# Fitting a minibinder to a histidine phosphatase family protein

How can a small protein cover oily side chains, charged groups and exposed backbone within a single site? Nonpolar surfaces gain from being buried, whereas polar groups need new partners for the water they give up. That is the problem posed by this target, a histidine phosphatase family protein from Bacteroidota. All structures here are computed, and effects on binding are estimated from those models rather than measured.

Target sequence: MRTILIIFISVLSLCPHYSGAQSLTQQRETARQQIKDSSERRVSTIILLRHAEKGEDGTTDPSLSDKGHQRAALLARFLKDVPIDAFYATPYKRAMETITPLAKAQGKEVLTYNPADRNSIAAMIRAGKGKRMVIAGHSNTVPPLVNALIGKNEFANIDEQDYGKIWFLVFKGDELIDYSVLNY

Starting binder, 64 residues: MREELRRMKEEAREAVRERGKEPEPFSFFFLLFDGLIASDYVDDPEFKAFAEAAFKQQMEKIRA

In silico complex, binder last:
Amino acid sequence: MRTILIIFISVLSLCPHYSGAQSLTQQRETARQQIKDSSERRVSTIILLRHAEKGEDGTTDPSLSDKGHQRAALLARFLKDVPIDAFYATPYKRAMETITPLAKAQGKEVLTYNPADRNSIAAMIRAGKGKRMVIAGHSNTVPPLVNALIGKNEFANIDEQDYGKIWFLVFKGDELIDYSVLNY
Amino acid sequence: MREELRRMKEEAREAVRERGKEPEPFSFFFLLFDGLIASDYVDDPEFKAFAEAAFKQQMEKIRA
Repeated sequence: MRTILIIFISVLSLCPHYSGAQSLTQQRETARQQIKDSSERRVSTIILLRHAEKGEDGTTDPSLSDKGHQRAALLARFLKDVPIDAFYATPYKRAMETITPLAKAQGKEVLTYNPADRNSIAAMIRAGKGKRMVIAGHSNTVPPLVNALIGKNEFANIDEQDYGKIWFLVFKGDELIDYSVLNY
Repeated sequence: MREELRRMKEEAREAVRERGKEPEPFSFFFLLFDGLIASDYVDDPEFKAFAEAAFKQQMEKIRA
């Protein structure tokens, strides 16, 4: 958030040589907005995580357990003040519920993607270019997606007892400029 | 806790500069820390543990 404002401020160094009907102040404001829009659209932030702890209700699509709901609430508190443009989950209750509190805190809907469909994944990634997005998936789908995005085979499937692993990937255009993995 | 997070943020910036670089404003660490510093939950124990882990990892990355 504040980092974006710093970049917006640094655009003030542009000084267009336009001498038409607009004042220098108007010309500078137009140039600042154009640079800000282009720069923001070129930087992508992708946050990837596994669904939180699932419950047991005898179905094939259980909701989160009480502990899982506590983890979803914690995720929302950690990232509430990090603006996020889009939220995607696999079409399972546990994945959607993990990011729903955060999405609601930011006034966004949770969209779905199919982790077995390369075209669904590609469309989601394309839609997130120049934006910040959160992707919720599964222990065996998130690490392969991270590896594909960073261009190397670094991460194994998540241990089945690990519900707190979270990845942050940052791109400028198509170039990976930073990535981290933490636990929450 | 806010003051401690601000000091961590500045220490990370200084470490980047010691490597002859400028801190990347879109680095995950700096984006995250701006959010944590702004949070009403900044004094929760979970925030401290998470921030310390993120700071340790970031400093290891910078100094590697």

Each variant is made from, and compared with, the best design so far, called the template.

## The target's helix and neighboring strands

What happens with D34Y+E46L?

Prediction: Binding is expected to be far weaker, and the template stays. Binder Asp34, in helix 2, only grazes the target, while Glu46, in helix 3, lies against target Leu74 and Phe78. Leucine might seem suited to those oily neighbors, but the variant cannot be placed reliably, and neither swap can be singled out.

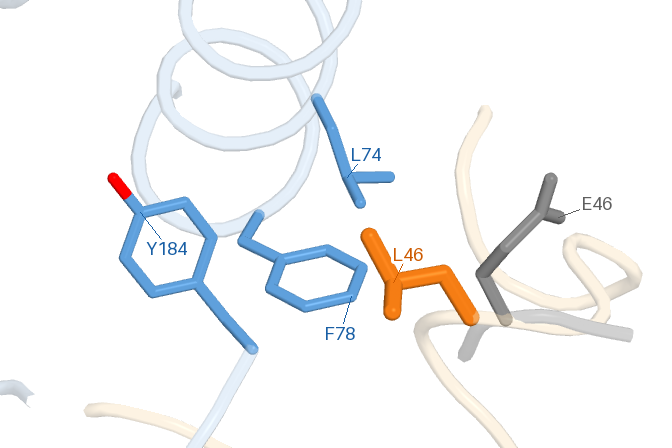
E46L laid onto the template's pose near target Leu74, Phe78 and Tyr184, with the old side chain gray, the new one orange and target residues blue. Here and below, any dashes link polar atoms that lie close in one sampled model; some don't hold up in repeat predictions, and the text doesn't count them.

What does F30W+L32I do in helix 2?

Prediction: Predicted binding is essentially unchanged, so neither swap is kept. Binder position 30 finds no lasting partner with either ring. Ile32 meets target Phe168, where Leu32 only brushed the surface, but the binder shifts and its new contacts bring no net benefit.

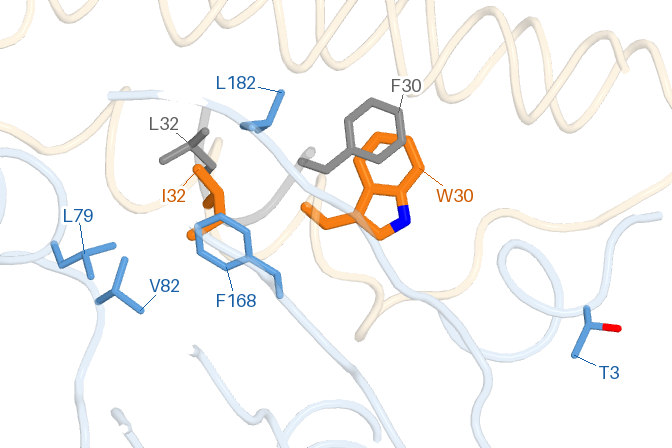
L32I and F30W, with target Thr3, Leu79, Val82, Phe168 and Leu182.

How does F26Y+A54L fare?

Prediction: The pair is predicted to strengthen binding and enters the template. Binder loop residue 26 gives up target Val43, while Leu54 offers a larger nonpolar side chain to target Leu182. The binder resettles, bringing its Phe28 against target Val170 and its Leu32 and Phe50 against target Phe168. The gain may come from this repacking.

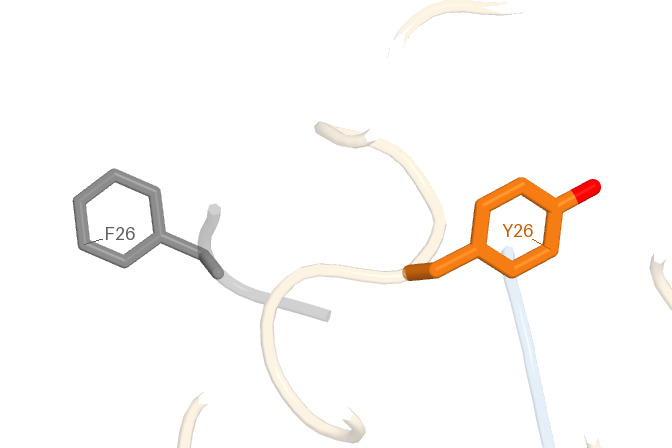
F26Y, with the earlier binder laid onto the variant's pose.

What follows from F50N+Q57F?

Prediction: The swaps are predicted to destabilize the complex greatly and are dropped. In the template, Phe50 nestles among target Phe78, Phe168, Leu182 and Tyr184, and binder Gln57 hydrogen-bonds to the backbone of target Val181. No dependable pose emerges, plausibly because asparagine is too polar for that patch and phenylalanine cannot supply the hydrogen bond.

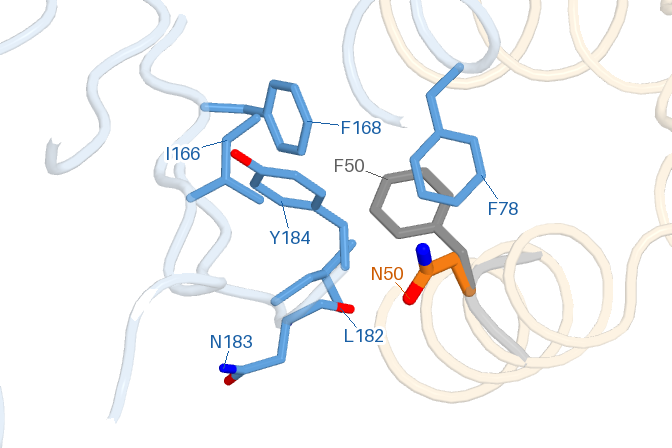
F50N laid onto the template's pose, with target residues including Phe78, Phe168, Leu182 and Tyr184.

What about Y41H, in the loop before helix 3?

Prediction: This swap is predicted to improve binding and is carried forward. Both rings rest against target Arg77, and binder Phe50 regains a contact with target Asn183. The smaller ring may let the binder seat more comfortably, though the contacts explain little.

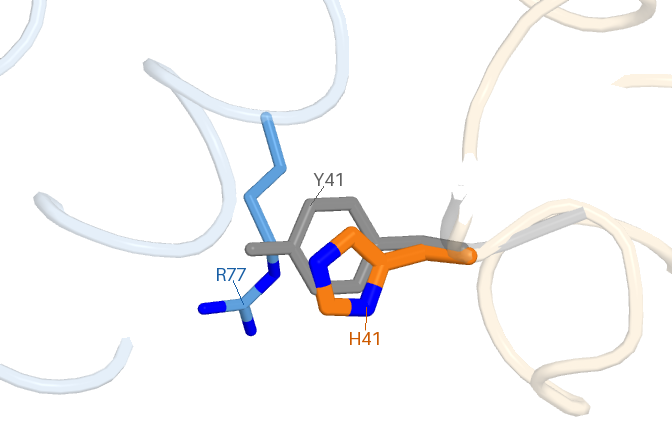
Y41H beside target Arg77.

How does the complex respond to A53V+L54E?

Prediction: Predicted binding is much weaker, leaving the template as it is. Binder Ala53 only skims target Leu182, whereas Leu54 sits against it. The variant has no trustworthy placement. A carboxylate beside that leucine could be costly to strip of water, although the β-branched valine may also disfavor the helix.

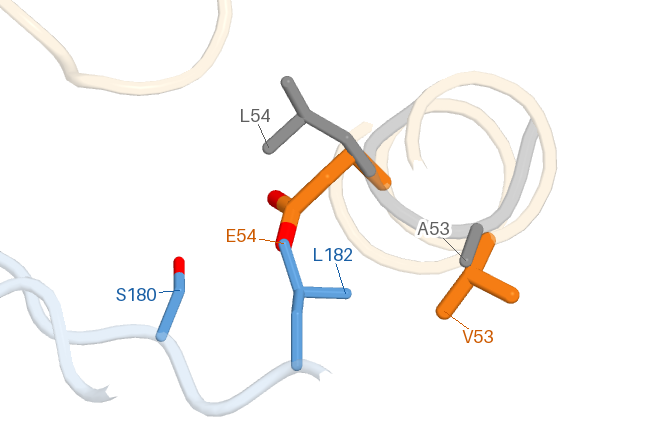
L54E and A53V laid onto the template's pose near target Ser180 and Leu182.

Where does G35A+E46Q lead?

Prediction: It is predicted to stabilize the complex, and both swaps stay. The new methyl group of binder Ala35 reaches target Asp81, while Gln46 keeps the contact with target Leu74 without a charge. Binder Gln58 gains a hydrogen bond to target Asp178, though binder Lys61 loses its bond to target Ser180. Alanine's preference for helices or the neutral amide could each contribute.

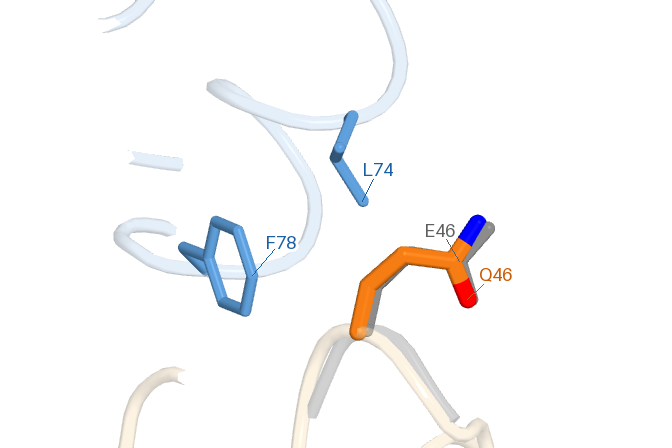
E46Q with target Leu74 and Phe78.

## The polar strand edge and the nonpolar patch beside it

What is the effect of E24A+L54G?

Prediction: Modelled binding holds about level, and the template is retained. Binder Ala24 loses the salt bridge to target Lys172, and Gly54 scarcely reaches target Leu182. Binder Gln58 also releases target Asp178 and Ser180, while binder Lys61 recovers its bond to that serine. The lost contacts appear dispensable or compensated.

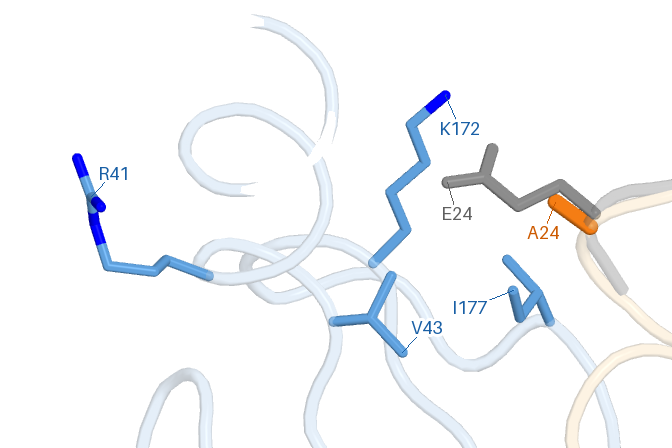
E24A with target Arg41, Val43, Lys172 and Ile177.

And E24D+Q58N, which shortens each side chain by a carbon?

Prediction: This pair is predicted to impair binding and is set aside. Binder Asp24 no longer reaches target Lys172, nor Asn58 target Asp178 and Ser180. The previous variant tolerates those losses, so they are an incomplete explanation. Here, however, binder Pro25 and Leu36 also leave target Ile177 and Phe78, which may matter more.

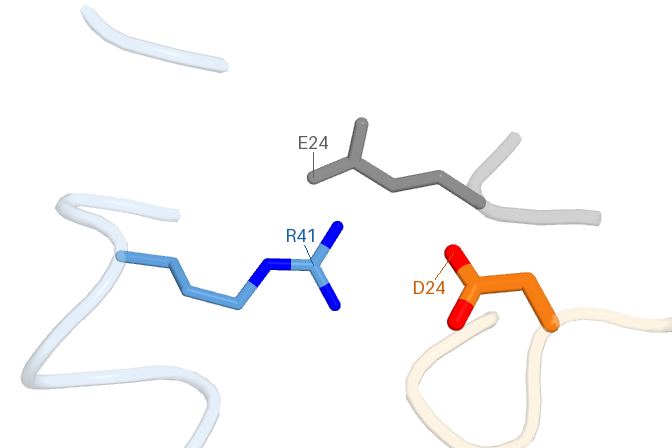
E24D near target Arg41, with the earlier binder laid onto the variant's pose.

What comes of Q46Y+Q57W?

Prediction: Predicted binding is far weaker, so both glutamines remain. Binder Tyr46 touches target Phe78 as well as Leu74. Binder Trp57 trades the backbone hydrogen bond at target Val181 for bonds to target Tyr179 and Ser180. These contacts do not account for the result, a reminder that touching more of the target need not mean fitting it better.

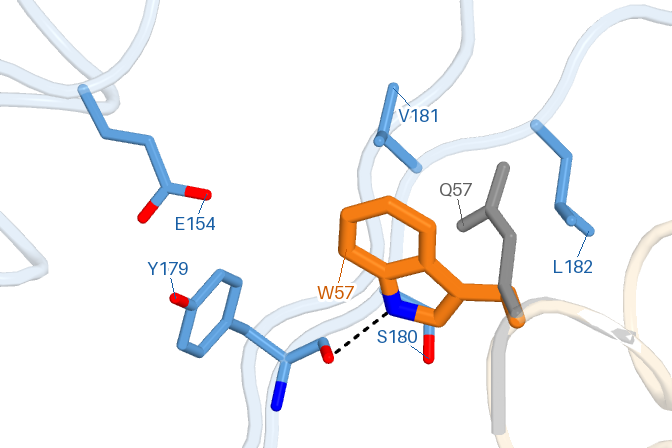
Q57W near target Tyr179, Ser180 and Val181, with the earlier binder laid onto the variant's pose.

How does E22D+D40E+F47I+F50L compare?

Prediction: Predicted binding is stronger, and this variant becomes the template. Binder residue 22 still has no regular partner, but the longer Glu40 reaches target Lys80. Binder Ile47 keeps target Arg77 and Phe78, and binder Leu50 retains only target Phe78 and Tyr184. In helix 2, binder Phe28, Leu31 and Leu32 gain target Ile47, Arg132 and Phe78, respectively, while giving up some other contacts. Slimmer side chains on helix 3 may let helix 2 settle differently, but no swap is isolated.

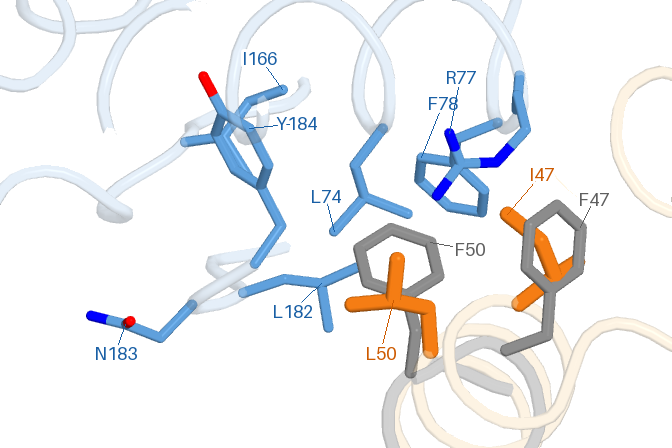
F50L and F47I, with target residues including Arg77, Phe78, Leu182 and Tyr184.

What would you expect of L50A+K61F?

Prediction: The combination is predicted to weaken binding sharply and is not kept. Binder Ala50 falls short of target Phe78 and Tyr184. In the template, Lys61 forms a salt bridge with target Asp178 and hydrogen bonds to target Ser180 and the Tyr179 backbone. Phenylalanine can lie along that strand but makes none of those bonds. Either loss could be responsible.

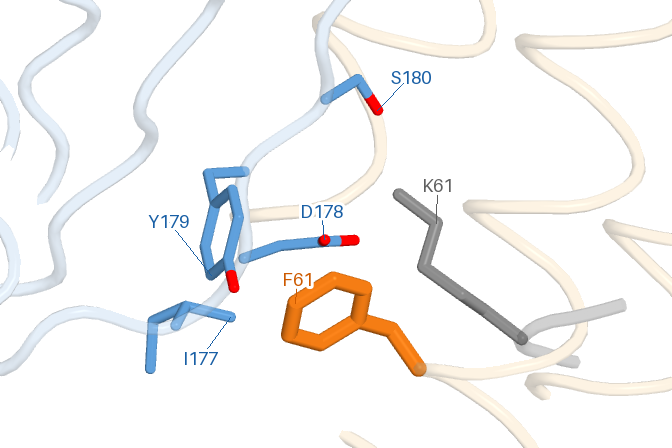
K61F with target Ile177, Asp178, Tyr179 and Ser180.

What does E24A do alone?

Prediction: Computed binding is about the same, and Glu24 stays. Alanine gives up target Val43 and the salt bridge to target Lys172. That ion pair seems to contribute little, perhaps because water competes well for charges on a loop.

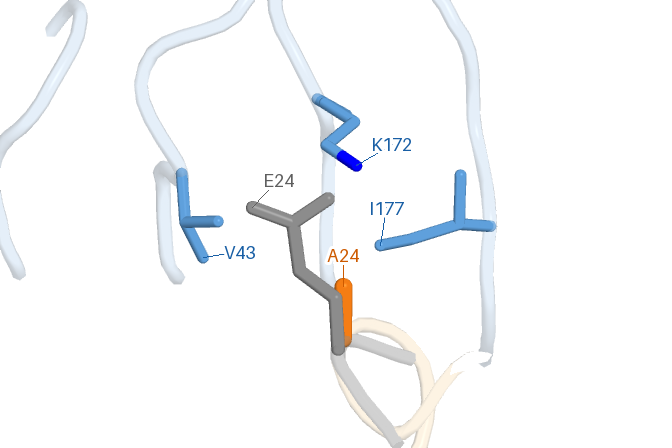
E24A with target Val43, Lys172 and Ile177.

## The strand face and its charged rim

What does adding a hydroxyl through F28Y change?

Prediction: It is predicted to impair binding severely, so phenylalanine remains. Binder Phe28 sits among target Thr45, Ile47, Val82, Arg132 and Phe168. Tyrosine loses target Ile47 and Val82 and meets target Val170 instead. The pocket probably lacks room or a polar partner for the hydroxyl, displacing the ring.

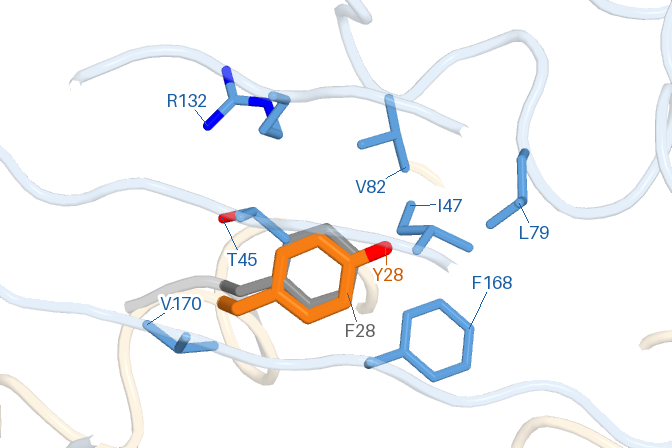
F28Y, with target residues including Thr45, Ile47, Val82, Arg132, Phe168 and Val170.

How about I47L in the binder's helix 3?

Prediction: No appreciable change in binding is predicted, and the template keeps isoleucine. Both isomers lean on target Arg77 and Phe78, suggesting that nonpolar surface matters more here than where the side chain branches.

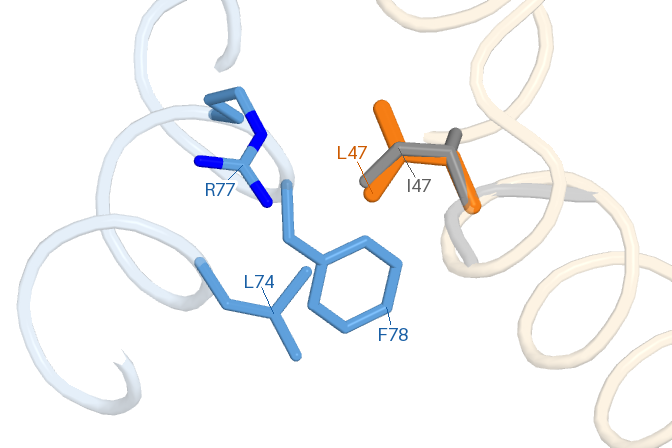
I47L with target Leu74, Arg77 and Phe78.

What results from L31Y+D44Y?

Prediction: These swaps are predicted to destabilize the complex substantially and are discarded. Binder Tyr31 keeps target Pro83 and Arg132 and adds target Val82, but binder Leu32 loses that valine and binder Phe28 loses target Ile47. Binder Tyr44 merely rests on target Arg77, where Asp44 formed a salt bridge. Crowding near the pocket, the missing charge, or both may be the cause.

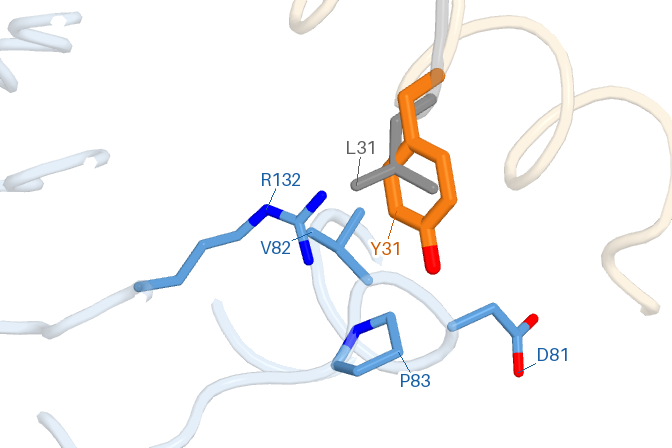
L31Y with target Asp81, Val82, Pro83 and Arg132.

How does F28R+E40A+D44E+K61N behave?

Prediction: Predicted binding is much weaker, and none of the swaps is adopted. With no credible pose, only the old contacts offer clues. Binder Arg28 would bring a charge into a largely nonpolar pocket, and Asn61 cannot form a salt bridge with target Asp178. The loop swaps may also disturb contacts with target Lys80 and Arg77.

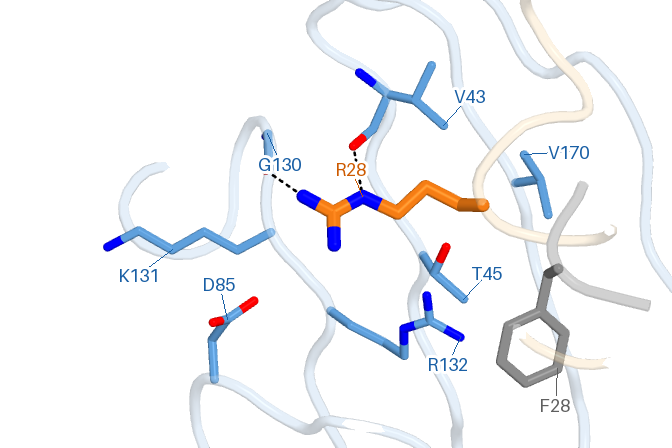
F28R laid onto the template's pose, with target residues including Val43, Thr45, Arg132 and Val170.

## The whole interface

The best design carries E22D+F26Y+G35A+D40E+Y41H+E46Q+F47I+F50L+A54L. Its predicted binding is far stronger than that of the starting binder, and its interface is modelled with confidence.

Final sequence: MREELRRMKEEAREAVRERGKDPEPYSFFFLLFDALIASEHVDDPQIKALAEALFKQQMEKIRA

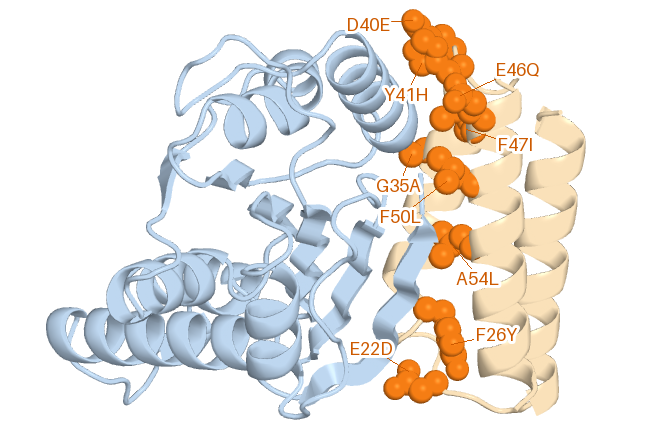
The final complex, with the target pale blue, the binder pale orange and side chains that differ from the start as orange spheres.

What, then, does this target want? The predictions favor a nonpolar center, most clearly phenylalanine at binder position 28, in the pocket lined by target Ile47, Val82 and Phe168. Medium-sized aliphatic residues suit the patch around target Phe78: isoleucine or leucine at binder position 47, and leucine at 50. Binder Leu31, Leu32 and Ala35 extend the covered surface.

Around that center, the predictions favor histidine over tyrosine at binder position 41. They also support binder Asp44 opposite target Arg77, Lys61 opposite target Asp178, and glutamines at binder positions 46, 57 and 58, although this evidence comes from combined swaps. The salt bridge from binder Glu24 appears optional.

The clearest thing to avoid is a polar group at binder position 28. With less certainty, the predictions also disfavor a tiny or polar residue at 50, a negative charge at 54, and aromatic rings in place of the binder's polar side chains at 44, 57 and 61.